**Nanobody designs against a toxin from an actinomycete toxin-antitoxin system**

The target is the toxin component of a toxin-antitoxin system from Actinomycetota.

Target sequence: MASERVFVLDQVPQRHPNVTKDDAATAWNHCLACTPAFDKDPDRYIAIGIDGKGRYVELVVIRKPGGLWLVIHAQTPPEQDIKRRLGFGRGN

Starting nanobody, numbered sequentially from its first residue: QVQLVESGGGSVQAGGSLRLSCAASGVISSIMNMGWFRQAPGKQREFVAAIFVKTGITYYADSVKGRFTITRDNAKNTMYLQMDSLKPEDTAVYYCNALVFLPGQPPENYWGQGTQVTVSS

Nothing here was tested at the bench: the structures and the effects on binding are all a model's predictions.

1. The first design carried Y59L, in CDR2, and it ranked worse than the starting nanobody, which therefore remained the parent. In the parent, Y59 laid its ring against the target's I50. With leucine there, the model settled on no reliable placement, so the new contacts can't be read. Leucine is greasy too, but it is smaller and has no ring, and that may be what I50 missed.

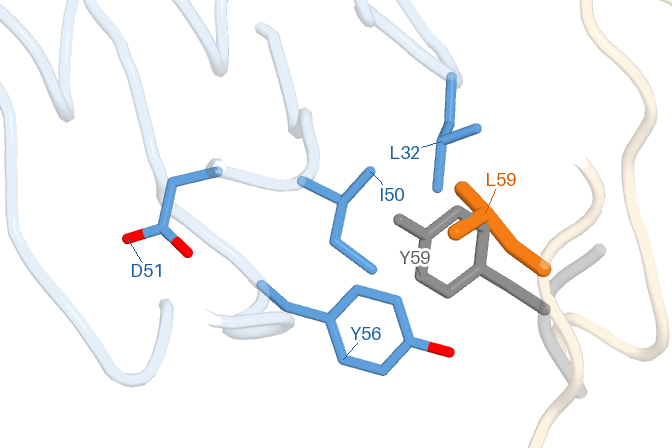
Close-up of Y59L, with the old side chain in gray, the new one in orange and the target's L32, I50, D51 and Y56 in blue. In every panel, a dashed line is a polar contact in that particular model; a bond that most other predictions lack is treated as absent in the text.

2. Next came N33P, in CDR1. This one ranked better and became the new parent, so P33 was carried forward. The contacts don't explain it. N33 had used its side chain to hydrogen-bond the backbone of the target's C31, whereas P33 only brushed C31 and L32. Elsewhere, the binder's F101 lost its packing on W69. One possibility is that proline, which is rigid, holds the loop in a useful shape, but that is a guess.

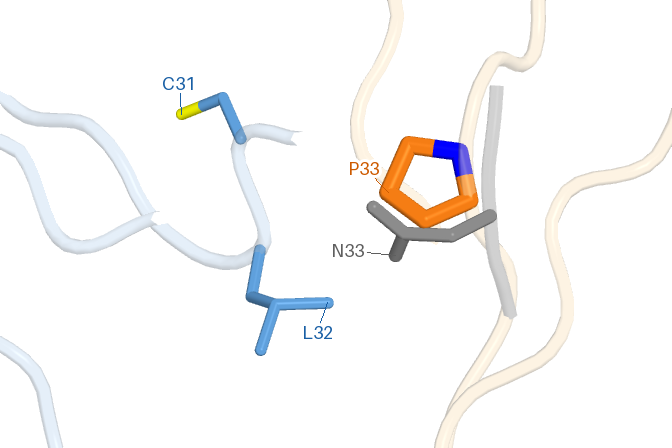
Close-up of N33P beside the target's C31 and L32.

3. The mutation G104D, in CDR3, left computed binding about where it was, and the parent was kept. G104 had made only slight contact with the target's E4 and R63. D104 formed a salt bridge with R63, a sensible pairing of opposite charges. Yet no gain was predicted, perhaps because both charged groups must give up water to meet, which can cancel what the bridge earns.

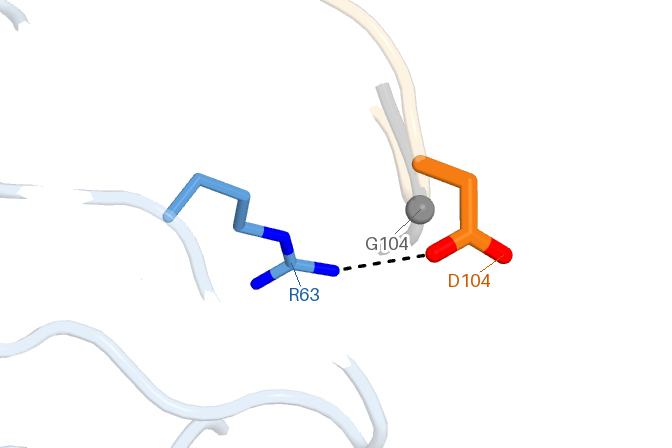
Close-up of G104D, with the target's R63 drawn.

4. N109L, also in CDR3, ranked far worse, so N109 stayed in the parent. The N109 side chain had hydrogen-bonded the backbone of the target's C34. L109 can't do that, and it packed on R63 instead. The whole pose shifted as well: F47 lost a backbone-to-backbone hydrogen bond with the target's G87, and L99 came away from A33. These wider losses probably mattered more than the one swapped contact.

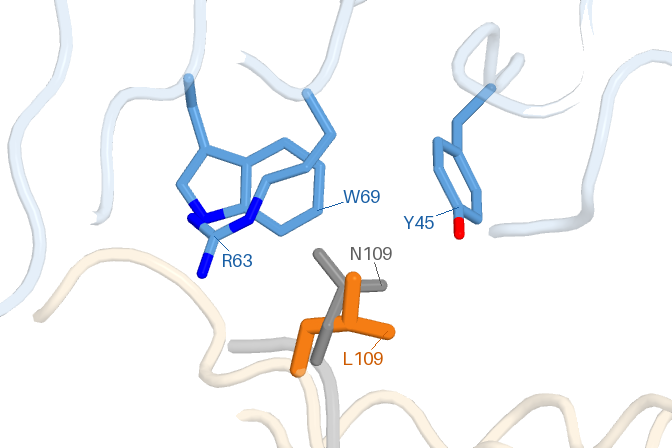
Close-up of N109L, with the old binder laid onto the new pose and the target's Y45, R63 and W69 drawn.

5. Two mutations came together in P33T/G104S, and the pair was predicted to destabilize the complex badly. The parent was unchanged. On paper T33 looked well placed, since its side chain hydrogen-bonded the backbone of the target's C31 and it packed on L32. S104 touched R63 only lightly. Meanwhile R45, in the framework, lost a backbone-to-backbone hydrogen bond with G89. We can't say which mutation did the harm, but regaining a bond to C31 was not enough to rescue the design.

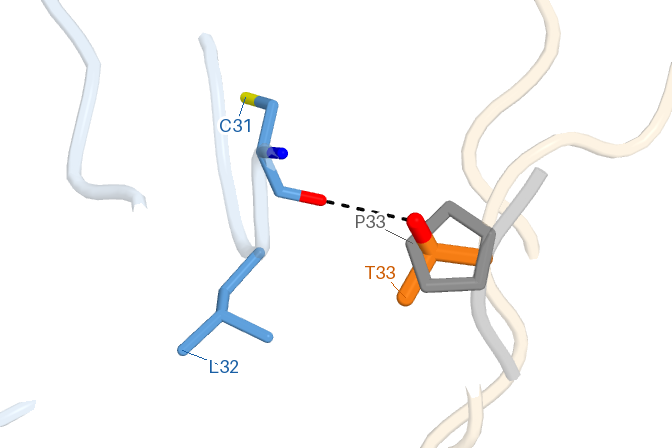
Close-up of P33T, from the P33T/G104S design, with the target's C31 and L32.

6. P106H/P107Y changed two neighboring prolines in CDR3, and predicted affinity was far lower. Both prolines stayed in the parent. H106 still packed on the target's Y45, as P106 had. P107 had rested on C34, Y45 and W69; Y107 kept C34 and W69, gave up Y45 and reached W28. At the same time F101 lost its own packing on W28. Tyrosine is much larger than proline, so it may have crowded F101 out, though the two mutations weren't tried apart.

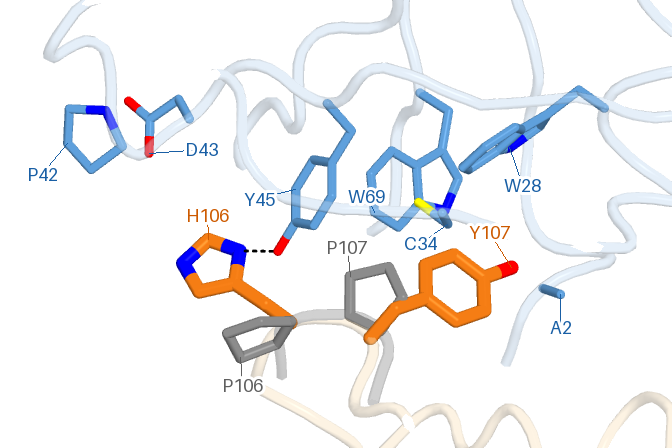
Close-up of P106H and P107Y, with the target's A2, W28, C34, P42, D43, Y45 and W69.

7. L99H/F101M, again in CDR3, also ranked far worse, and the parent stood. L99 had packed on the target's C31, A33 and C34, and F101 on M1, W28 and C31. Neither replacement was given a trustworthy position, so there are no new contacts to compare. Histidine is more polar than leucine, which suits a greasy patch poorly, while methionine is greasy but lacks the ring. The pair doesn't tell us which change cost more.

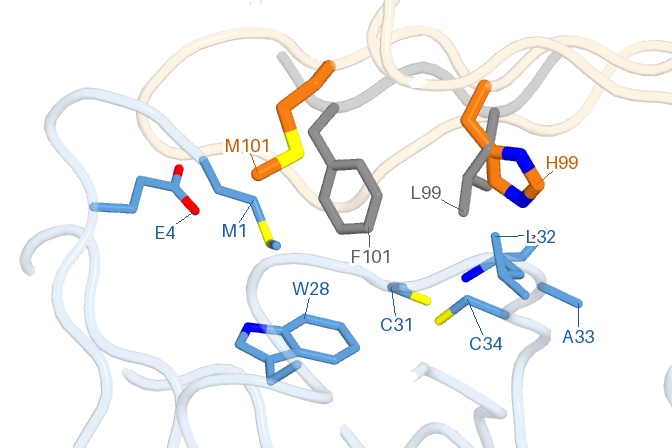
Close-up of L99H and F101M, laid onto the earlier design's pose, with the target's M1, E4, W28, C31, L32, A33 and C34.

8. Back in CDR1, P33A sent computed binding down by a large margin, and P33 was retained. That is striking for a residue that only grazed the target's C31 and L32. A33 had no dependable pose, so its contacts say nothing. Losing such slight contacts hardly accounts for the size of the drop. Alanine is small and more flexible in its backbone, which fits the idea that proline's stiffness matters here.

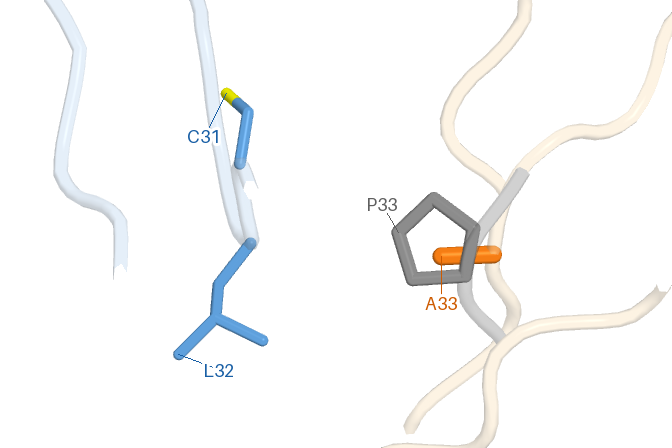
Close-up of P33A, with the target's C31 and L32.

9. P33F tested the same position with a large aromatic ring, and it too ranked far worse. The parent kept P33. Again the model gave no firm placement for the new side chain, so we can't see what F33 would touch. A plausible reading is that the ring is simply too big for a spot where proline sat so lightly against C31 and L32.

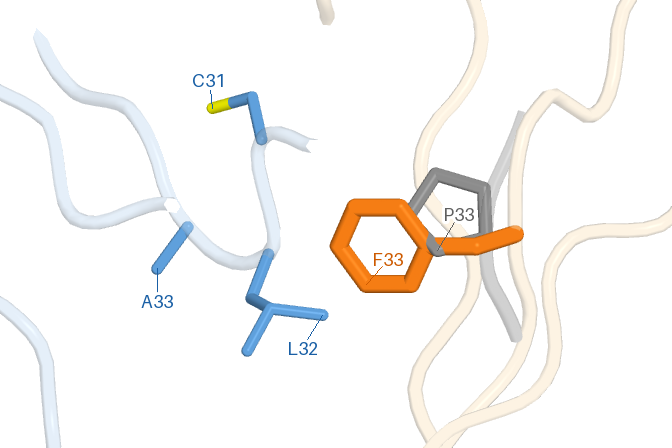
Close-up of P33F, laid onto the earlier design's pose, with the target's C31, L32 and A33.

10. With A50Y, in CDR2, the complex was predicted to be strongly destabilized, and A50 remained. This alanine touched only the target's L32, and only lightly. Y50 could not be placed with confidence. Swapping one of the smallest side chains for one of the bulkiest, right beside the target, probably leaves too little room, but the missing pose means we can't check.

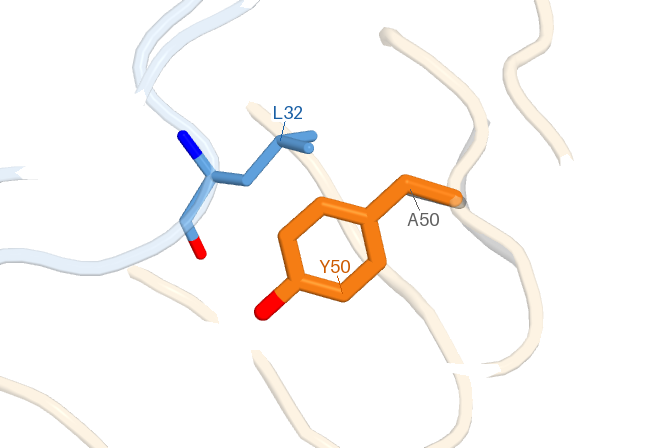
Close-up of A50Y, laid onto the earlier design's pose, with the target's L32.

11. M32D, in CDR1, ranked far worse, leaving the parent as it was. M32 had packed on the target's M1 and C31, a greasy match. D32 got no reliable pose. The likely reason is charge: aspartate prefers water, and these neighbors offer nothing obvious to repay it for being buried.

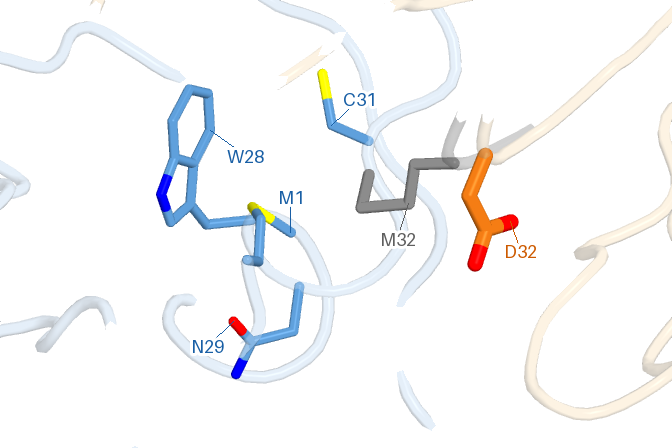
Close-up of M32D, laid onto the earlier design's pose, with the target's M1, W28, N29 and C31.

12. L102D put the same kind of charge into CDR3, and this time the design ranked better. It became the new parent, carrying P33 and D102. L102 had only skimmed the target's E4, and D102 made no lasting contact at all. P106 even lost its packing on Y45. So the contacts don't account for the gain. Perhaps this position faces mostly water, where a charged side chain is more at home than a greasy one.

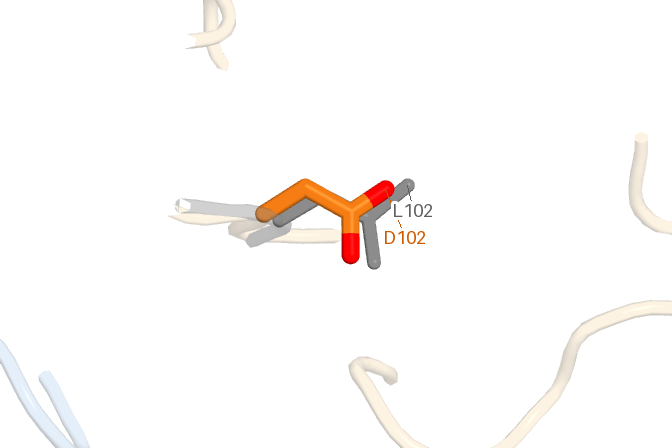
Close-up of L102D, where no target residue is close enough to be drawn.

13. Q105P, next along CDR3, was predicted to lower affinity, and Q105 stayed. The glutamine had brushed the target's R63, and P105 lost that touch. The changes elsewhere pulled both ways: P106 packed on Y45 again, but F47 let go of N92. Proline can't offer R63 the polar side chain that glutamine did, though such a light contact may not be the full story.

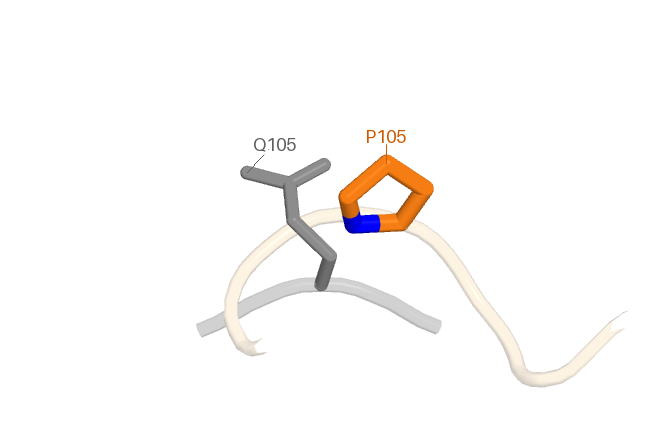
Close-up of Q105P, where no target residue is close enough to be drawn.

14. F101I/N109M was another CDR3 pair, and computed binding went up. Both mutations were carried into the new parent, alongside P33 and D102. F101 had packed on the target's M1, W28 and C31; I101 packed on W28 and W69. N109 gave up its side-chain hydrogen bond to the backbone of C34, and M109 packed on A33 and C34 instead. The backbone of G104 also gained a hydrogen bond to R63. Greasy side chains suit this greasy patch, but the credit can't be divided between the two.

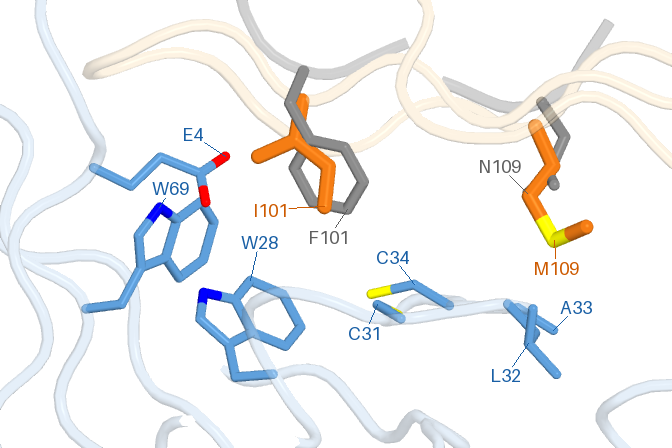
Close-up of F101I and N109M, with the target's E4, W28, C31, L32, A33, C34 and W69.

15. F52M, in CDR2, ranked far worse, and F52 was kept. The phenylalanine had packed on the target's H30 and L32. In the new model the binder sat differently, and M52 lay against T35 instead. Methionine is greasy but not aromatic, so the flat ring may be what helps hold the original pose.

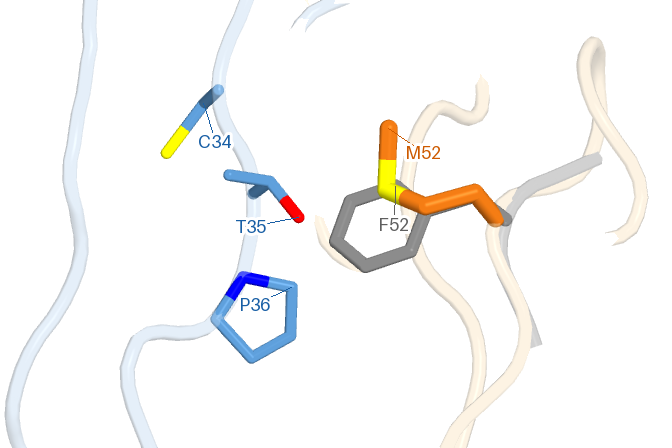
Close-up of F52M, with the old binder laid onto the new pose and the target's C34, T35 and P36.

16. Q105T made next to no difference to predicted affinity, and the parent was retained. T105 kept a slight touch on the target's R63 but lost the one on W69. L99 gained packing on L32, while the backbone of G104 lost its hydrogen bond to R63. These small gains and losses may roughly cancel. Threonine, like glutamine, is polar, which may be all this position asks for.

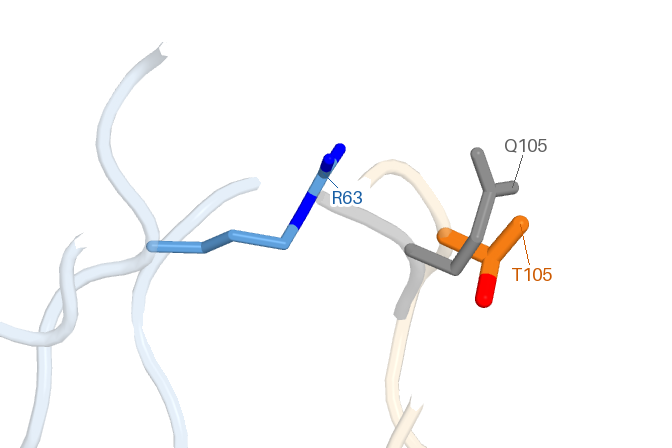
Close-up of Q105T, with the target's R63.

17. The last design, F52Y, was predicted to weaken binding severely, so the parent stood once more. Tyrosine keeps the ring and adds only a hydroxyl, yet the binder again took up a different pose. Y52 packed on the target's T35 and L86, and its side chain hydrogen-bonded the backbone of L86, leaving H30 and L32 behind. The added polar group may be unwelcome where F52 had sat, against L32.

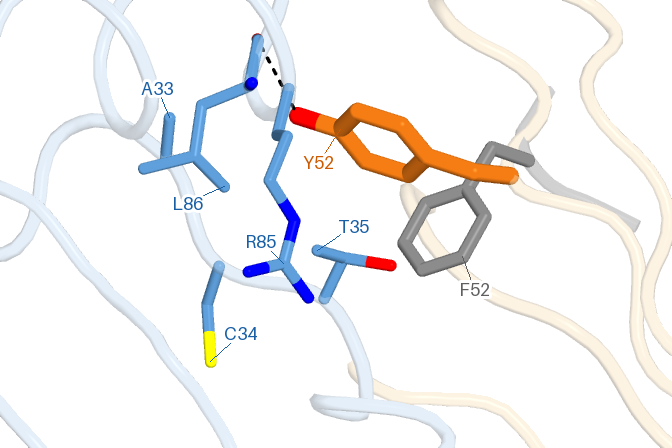
Close-up of F52Y, with the old binder laid onto the new pose and the target's A33, C34, T35, R85 and L86.

The best design overall was therefore the parent from the fourteenth paragraph. It differs from the starting nanobody by N33P/F101I/L102D/N109M and is predicted to bind far better.

Final sequence: QVQLVESGGGSVQAGGSLRLSCAASGVISSIMPMGWFRQAPGKQREFVAAIFVKTGITYYADSVKGRFTITRDNAKNTMYLQMDSLKPEDTAVYYCNALVIDPGQPPEMYWGQGTQVTVSS

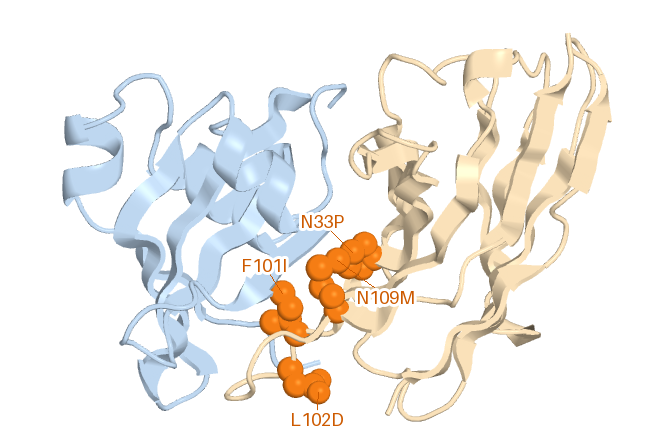
The whole final complex, with the target in pale blue, the binder in pale orange and the side chains that differ from the start shown as orange spheres.

So what does this target want from a binder? The predictions favor a mostly greasy surface laid over the target's C31 to C34 strand and its neighbors W28 and W69. In CDR3, L99, I101, P107 and M109 cover that patch. I101 and M109 arrived together, so their separate worth is unknown, and L109, tried earlier beside F101, did badly. Greasy alone is not enough; the shape has to fit.

In CDR2, keep F52 for H30 and L32, since both methionine and tyrosine moved the binder. Keep the ring of Y59 for I50, and keep position 50 small. In CDR1, M32 should stay greasy rather than charged. Position 33 favors proline: alanine and phenylalanine fell far behind, asparagine ranked lower, and threonine failed in a pair. The contacts never showed why.

Near R63, the needs are modest. A salt bridge from position 104 added nothing, and position 105 accepted glutamine or threonine but not proline. Charge was favored at position 102, away from steady contact. The prolines at 106 and 107 are best left alone, at least as a pair. The framework residues F37, Q44, R45 and F47 hold the region from R84 to N92 in the model, but none was mutated, so their importance is only inferred.

The broadest lesson is that a new hydrogen bond or salt bridge did not reliably raise predicted affinity here. Preserving the pose and the greasy packing looks like the safer guide.